The target is endoribonuclease L-PSP from Coriobacteriia: MKYSINAALAPEALGPYSQGTTAGRLVFAAGQVAVREDDPSRLVDGGITEQTERVIQIVSVLLAEAGCTLADVAQTTVYLADLDDLDAMNEVYGRHFVTPAPARSVVEVARLPLGALVEMDCVACR

The starting binder is an antibody Fv with heavy (HC) and light (LC) chains: VH: EVQLVESGGGLVQPGGSLRLSCAASGFTISIRGMSWVRQAPGKGLEWVSVISYDGKIYYADSVKGRFTISRHNSKNTLYLQMNSLRAEDTAVYYCARGRRSLRVWGQGTTVTVSS VL: DIVMTQSPSFLSASVGDRVTITCRASQGDEYNNVAWYQQKPGKAPKLLIYAVKILQSGVPSRFSGSGSGTEFTLTISSLQPEDFATYYCQQFDDNNRLTFGQGTKLEIK

This is the structural model for those sequences.
Amino acid sequence: MKYSINAALAPEALGPYSQGTTAGRLVFAAGQVAVREDDPSRLVDGGITEQTERVIQIVSVLLAEAGCTLADVAQTTVYLADLDDLDAMNEVYGRHFVTPAPARSVVEVARLPLGALVEMDCVACR
Amino acid sequence: EVQLVESGGGLVQPGGSLRLSCAASGFTISIRGMSWVRQAPGKGLEWVSVISYDGKIYYADSVKGRFTISRHNSKNTLYLQMNSLRAEDTAVYYCARGRRSLRVWGQGTTVTVSS
Amino acid sequence: DIVMTQSPSFLSASVGDRVTITCRASQGDEYNNVAWYQQKPGKAPKLLIYAVKILQSGVPSRFSGSGSGTEFTLTISSLQPEDFATYYCQQFDDNNRLTFGQGTKLEIK
Repeated sequence: MKYSINAALAPEALGPYSQGTTAGRLVFAAGQVAVREDDPSRLVDGGITEQTERVIQIVSVLLAEAGCTLADVAQTTVYLADLDDLDAMNEVYGRHFVTPAPARSVVEVARLPLGALVEMDCVACR
Repeated sequence: EVQLVESGGGLVQPGGSLRLSCAASGFTISIRGMSWVRQAPGKGLEWVSVISYDGKIYYADSVKGRFTISRHNSKNTLYLQMNSLRAEDTAVYYCARGRRSLRVWGQGTTVTVSS
Repeated sequence: DIVMTQSPSFLSASVGDRVTITCRASQGDEYNNVAWYQQKPGKAPKLLIYAVKILQSGVPSRFSGSGSGTEFTLTISSLQPEDFATYYCQQFDDNNRLTFGQGTKLEIK
């Protein structure tokens, strides 16, 4: 059975998708960009470090709605506007995703919503 | 340490050909966008070409059909094959890492197209 | 194709001055695809600012970028002796092309 996640403290889904879903033991978080808590139409101030922190914070909120923490994440996909931000993103990411770390893909994309530097989705297992 | 070292520049006649090389060290070019940028004597910067990490290639209109960007992943080397060279192609040619912004630059190699 | 037009083309200033260089794009930028470069004579360019306003690692905080739509600025808040150089803006467009402005030469007064 598939169920939607609806976390009040995460950005509202403004389209034909859910913030996240659960299917059995699997928990899926929709891709997140670093939108401001007080204004989801805008990104947080700062560069890749600040945006990566904010993205992970949002994902953490979504996972908590399904009873998971970042430690339960089995897979992430990280989308970068510029792969030259990889090392700075990794510095933040490595502080949040400790051993055993999730499986991960990192890709460079043409564009991200709102001109974001980073987007991330994940799959957790509860 | 991240470095890019260009080579292969020189003097060539109009209509001739030349292949530039860019040896990369300190990172793997197969997972990065790589660009060529040129600068004619006393002039500004002009983007020439990019190959993205996934192999997609784009060219400036001024070189399309005459220049070919490529890479050899096991050699960690970027190439620019320049055919049908014109006097207007005379420039310092820089290799750079990046697609939308260029964060690492080589020191350049000079191409002179003259009779 | 995007045309990036810088102004001024030349600028004379003294150490300690605030300096502003403007770049106007022929097409607007919704995706934060503007960068600024510094180039000293005989040297390769160096990235200063990317994504309109984000400082590249190792770039002094006296450099800042701003702008939206079709107009973008580079500001040096207190000019230092090592800042005398030529500055270029650059946009990455929807066709995956990079376009540089013609450059602004910053000279000591």

The site includes a helical stretch from Leu83 to Asp87, the preceding Ala81 and Asp82, Glu108 on a strand, and loop residues including Gly47, Val109 to Arg111, Gly115 and Leu117. Binder residues are marked HC or LC and numbered sequentially along each chain; unmarked residues are the target's. All structures and outcomes here are computed predictions, not laboratory measurements. Each variant is compared with the working design, the best so far.

The variant HC p.Arg32Pro + HC p.Gly98Pro + LC p.Asn32Ala + LC p.Asp93His is predicted to bind worse. HC Arg32 forms a salt bridge with Asp84 and a hydrogen bond to the Leu83 backbone, neither of which proline can supply, and the prolines may also distort their loops. The variant cannot be placed reliably, so these explanations are inferences from the starting structure.

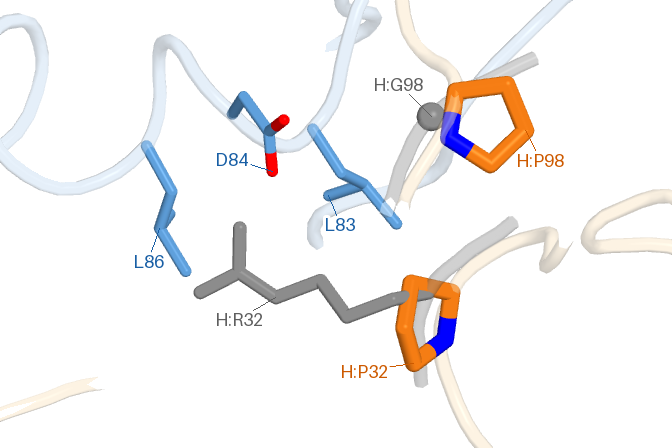
HC p.Arg32Pro + HC p.Gly98Pro overlaid on the earlier pose near Leu83, Asp84 and Leu86, with old side chains gray, new ones orange and target residues blue. Each close-up shows one of several predicted models, with close polar atoms joined by dashes; some don't hold up in repeat predictions, and the text doesn't count them.

With HC p.Ser101Arg + HC p.Arg103Leu + LC p.Tyr50Thr + LC p.Asp94Phe, the modelled interface deteriorates. The original residues are all polar partners: HC Ser101 for Asp82, HC Arg103 for Asp82 and Asp85, LC Tyr50 for Asp85, and LC Asp94 for Arg111. No dependable pose emerges, and the individual effects cannot be separated.

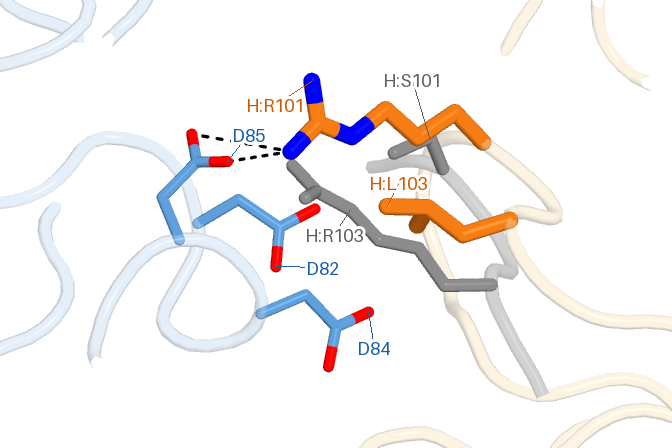
HC p.Arg103Leu + HC p.Ser101Arg beside Asp82, Asp84 and Asp85.

HC p.Ile31His + HC p.Tyr53Ile is predicted to impair binding. HC Ile31 only grazes Leu83, whereas HC Tyr53 rests against Leu83 and Glu108. Isoleucine may not reach as far as the aromatic ring, though the new pose is too uncertain to tell.

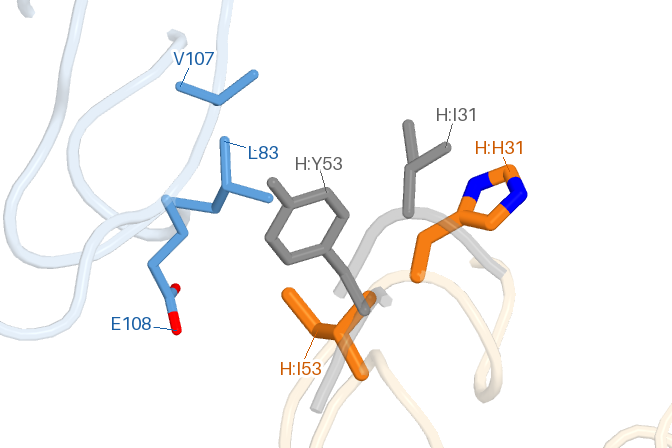
HC p.Tyr53Ile + HC p.Ile31His near Leu83, Val107 and Glu108.

HC p.Lys56Arg + HC p.Arg100Lys is predicted to bind better, and becomes the working design. HC Lys100 keeps the arginine's hydrogen bonds to the backbone of Ala81, Val109 and Ala110 and adds contact with Glu108; its compact ammonium group plausibly suits a cluster of carbonyls. HC Arg56 makes no lasting contact. Elsewhere, HC Arg32 gains a salt bridge to Asp87 and LC Ile54 reaches Leu117.

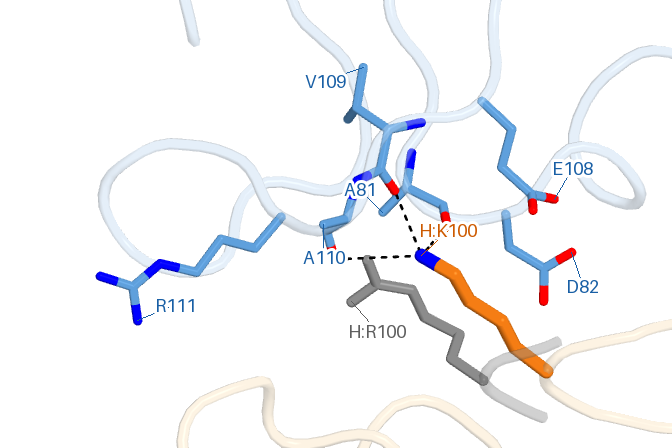
HC p.Arg100Lys among Ala81, Glu108, Val109 and Ala110.

HC p.Ser52Arg + HC p.Arg97Lys is predicted to bind much worse. HC Ser52 has no stable contact, while HC Arg97 pairs with Asp84. Lysine preserves that charge, and without a reliable pose the contacts do not explain the decline.

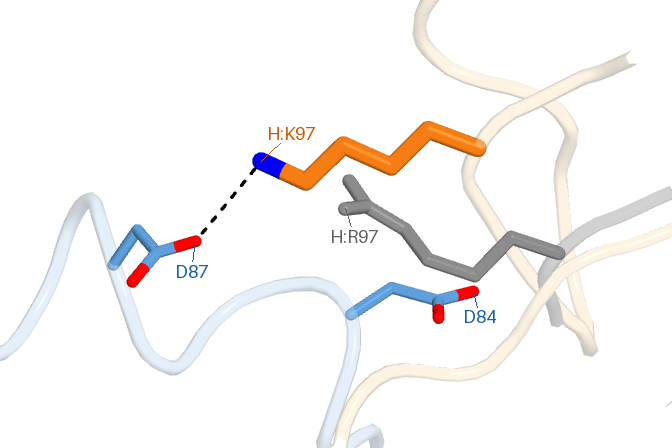
HC p.Arg97Lys near Asp84 and Asp87.

LC p.Tyr50Asn + LC p.Ile54Met is predicted to be strongly deleterious. LC Tyr50 lies against Asp85 and hydrogen-bonds to it, and LC Ile54 covers Gly47 and Leu117. The variant's placement is uncertain, but a shorter asparagine and a more flexible methionine may fit this surface poorly.

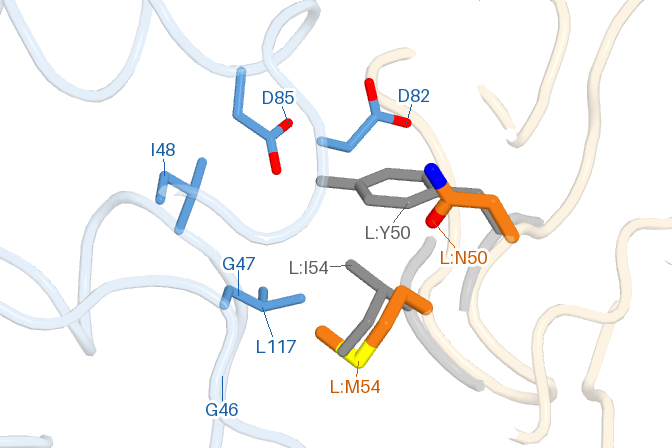
LC p.Ile54Met + LC p.Tyr50Asn near Gly47, Asp85 and Leu117.

HC p.Gly98Asn + LC p.Tyr31Pro is less likely to bind, by the model. HC Gly98 brushes Asp84, perhaps leaving little room for a side chain, and proline removes the ring that LC Tyr31 lays against Arg111. Either could matter, as no clear pose is found.

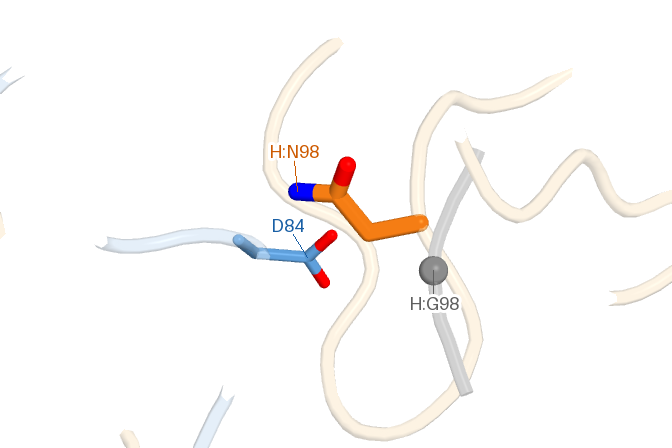
HC p.Gly98Asn beside Asp84.

The modelled interface deteriorates sharply with HC p.Ile31Leu + HC p.Arg99Ile + HC p.Arg103Ala + LC p.Ala51Tyr. The salt bridges from HC Arg99 to Glu108 and from HC Arg103 to Asp82 and Asp85 become impossible, and a bulky ring replaces LC Ala51 near Leu117. Lost charge pairing is a plausible cause, although the complex cannot be modelled with confidence.

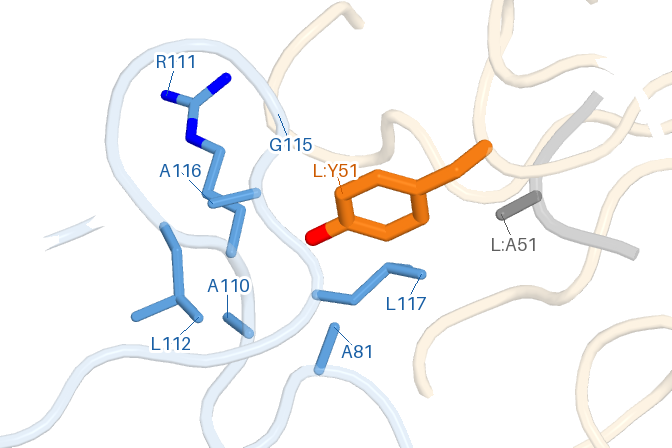
LC p.Ala51Tyr near Ala110, Gly115 and Leu117.

HC p.Arg32Lys + HC p.Arg99Asn is predicted to be roughly neutral and is not adopted. HC Lys32 loses the bridges to Asp84 and Asp87, and HC Arg97 also releases Asp84. However, HC Asn99 hydrogen-bonds to Glu108 and, through its backbone, to Asp84, which gains a bridge from HC Arg103. These new contacts may offset the losses.

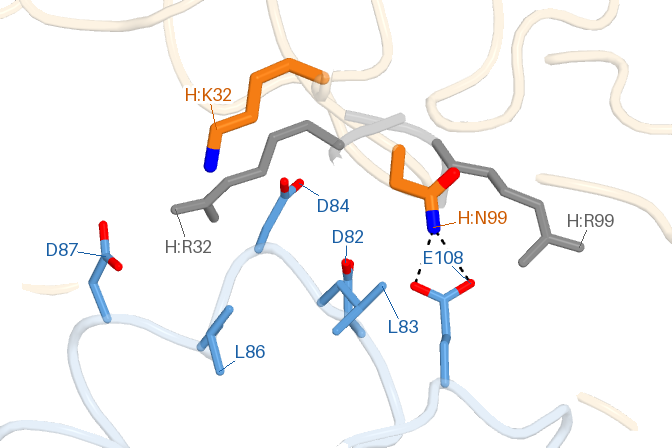
HC p.Arg99Asn + HC p.Arg32Lys near Asp84, Asp87 and Glu108.

HC p.Thr28Ile + HC p.Ile31Glu is predicted to improve binding, and both substitutions are carried forward. HC residue 28 still has no stable contact, HC residue 31 still only skims Leu83, and HC Tyr53 loses contact with Glu108. The contacts do not account for the gain.

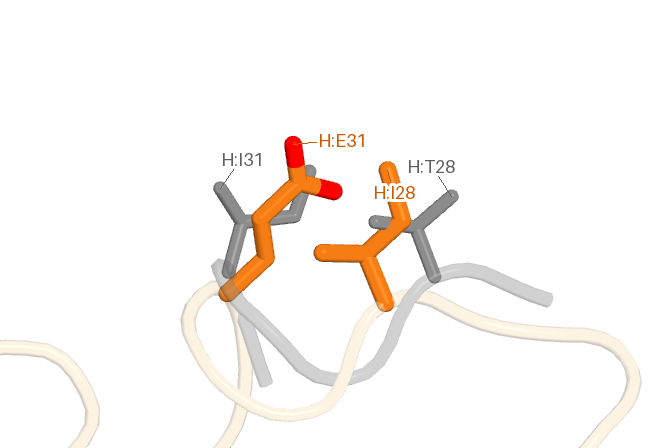
HC p.Ile31Glu + HC p.Thr28Ile, with no target residue close enough to draw.

HC p.Arg32Trp + HC p.Tyr53Pro + HC p.Arg97Gln + LC p.Tyr31Asp is far less likely to bind, by the model. It removes positive charges facing Asp84 and Asp87, together with the rings against Leu83 and Arg111. No credible pose remains, and the losses may compound one another.

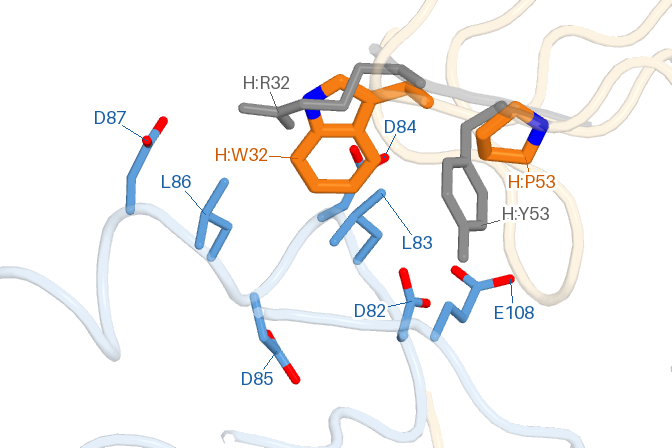
HC p.Arg32Trp + HC p.Tyr53Pro overlaid on the earlier pose near Leu83, Asp84 and Asp87.

For HC p.Arg103Tyr + LC p.Asp94Tyr, binding is predicted to be much worse. LC Asp94 no longer holds a steady contact in the working design, whereas HC Arg103 bridges Asp82 and Asp85 and bonds to the Asp84 backbone. The pose is unresolved, but losing that arginine is the likelier cause, consistent with the leucine and alanine variants.

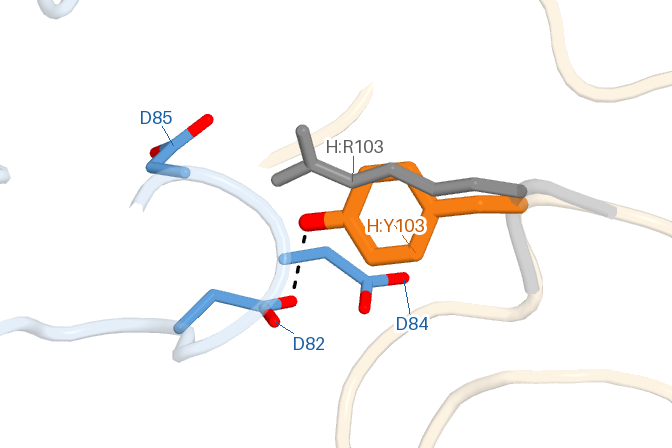
HC p.Arg103Tyr beside Asp82, Asp84 and Asp85.

The modelled interface improves with HC p.Arg97Lys + LC p.Asn33Ser, which becomes the working design. HC Lys97 retains both the packing and the salt bridge with Asp84. LC Ser33 gives up a faint contact with Ala110, and HC Arg103 loses its bond to the Asp84 backbone, so the source of the gain is unclear. Lysine is evidently acceptable at HC 97 in this setting, despite its earlier result alongside HC p.Ser52Arg.

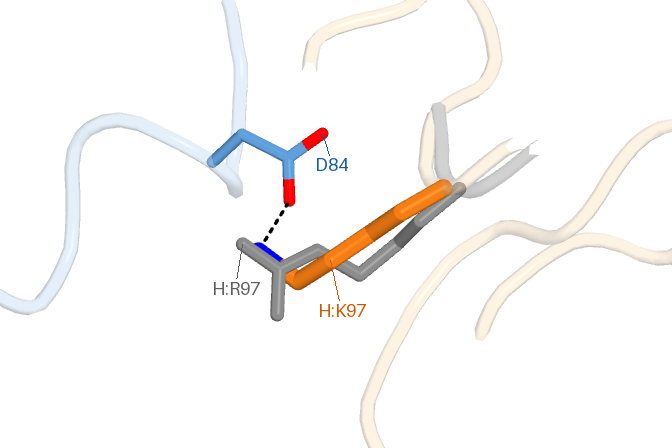
HC p.Arg97Lys beside Asp84.

HC p.Ser52Arg + LC p.Asp93Ser is predicted to be deleterious. Neither position holds a contact with the target before or after substitution, so any explanation is probably indirect.

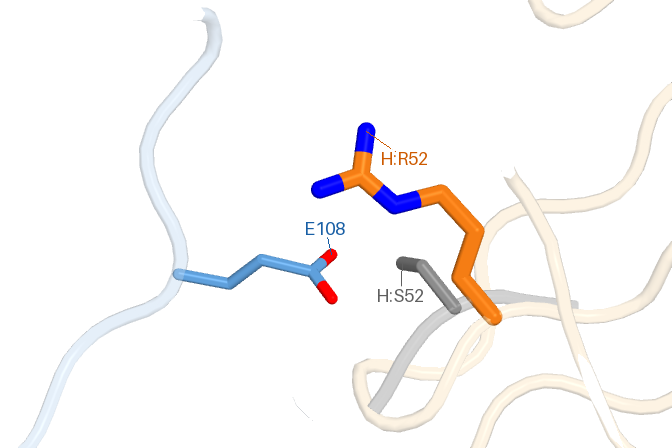
HC p.Ser52Arg with Glu108.

HC p.Glu31Arg + HC p.Ser52Arg is predicted to impair binding severely. HC Arg31 grazes Leu83 as the glutamate does, and HC Arg52 finds no partner. The contacts offer no explanation, though added positive charge that pairs with nothing may be unfavorable in already basic loops.

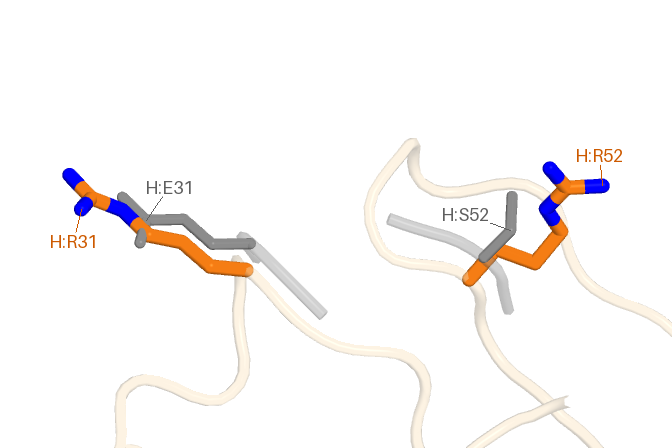
HC p.Glu31Arg + HC p.Ser52Arg, with no target residue near enough to show.

HC p.Ile29Val + HC p.Ser52Arg + LC p.Phe92Leu + LC p.Asp93Ser is more likely to bind, by the model, and is adopted. HC Arg52 now just reaches Glu108, the other substituted residues make no lasting contact, and LC Asn95 comes to rest on Ala110. Since HC p.Ser52Arg + LC p.Asp93Ser alone is predicted to weaken the same working design, the difference lies with HC Val29, LC Leu92 or both. Their smaller side chains may let the loops settle differently.

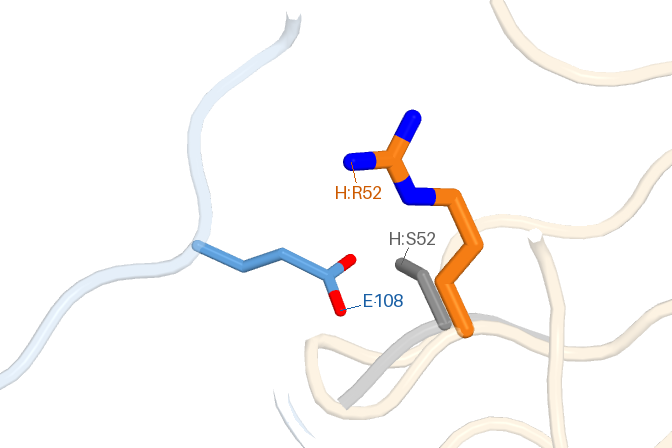
HC p.Ser52Arg near Glu108.

LC p.Tyr31Arg + LC p.Ile54Pro is predicted to bind far worse. LC Tyr31 by now lies against Ala110, while its replacement only brushes Ala110 and the like-charged Arg111. LC Pro54 keeps Leu117 but loses Gly47. Although LC Tyr50 gains contact with Leu117, LC Asn95 leaves Ala110 and the LC Asp29 backbone releases Arg111, suggesting a looser light-chain fit.

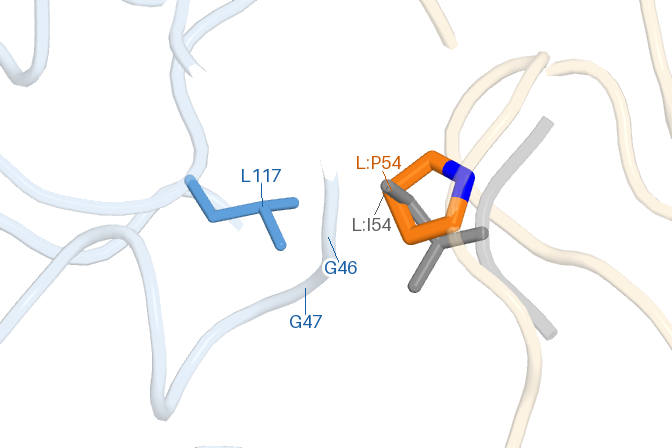
LC p.Ile54Pro near Gly46, Gly47 and Leu117.

The best design overall carries HC p.Thr28Ile + HC p.Ile29Val + HC p.Ile31Glu + HC p.Ser52Arg + HC p.Lys56Arg + HC p.Arg97Lys + HC p.Arg100Lys + LC p.Asn33Ser + LC p.Phe92Leu + LC p.Asp93Ser. It has a confidently modelled interface and is predicted to bind far better than the start.

Its sequence is: VH: EVQLVESGGGLVQPGGSLRLSCAASGFIVSERGMSWVRQAPGKGLEWVSVIRYDGRIYYADSVKGRFTISRHNSKNTLYLQMNSLRAEDTAVYYCAKGRKSLRVWGQGTTVTVSS VL: DIVMTQSPSFLSASVGDRVTITCRASQGDEYNSVAWYQQKPGKAPKLLIYAVKILQSGVPSRFSGSGSGTEFTLTISSLQPEDFATYYCQQLSDNNRLTFGQGTKLEIK

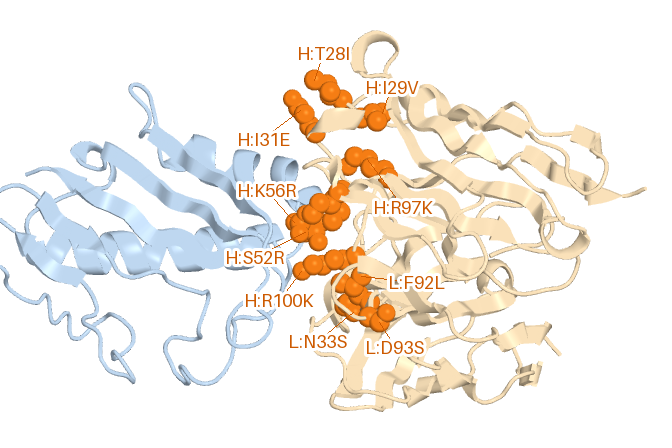
The final complex, with the target pale blue, the binder pale orange and side chains that differ from the start as orange spheres.

The predictions favor positive side chains that meet the target's acidic residues directly: HC Arg103 at Asp82 and Asp85, HC Lys97 at Asp84, HC Arg32 at Asp84 and Asp87, and HC Arg99 at Glu108. The last two appear negotiable, since lysine and asparagine are tolerated there together. HC Lys100 serves the backbone of Ala81, Val109 and Ala110, while the hydroxyls of HC Ser101 and LC Tyr50 serve Asp82 and Asp85. Around this polar center, the favored design keeps aromatic rings at HC 53 against Leu83 and LC 31 against Ala110, and a branched hydrophobic residue at LC 54 over Gly47 and Leu117. The backbone of LC Asp29 and LC Glu30 holds Arg111, and LC Asn32 bonds to Gly115.

The predictions disfavor variants that remove the charge at HC 103, replace the contacting tyrosines or put proline into the binding loops, and extra arginine is no dependable benefit. Because every variant combines substitutions, these preferences remain inferences, and the modelled gains come from preserving the main contacts while making conservative or peripheral changes.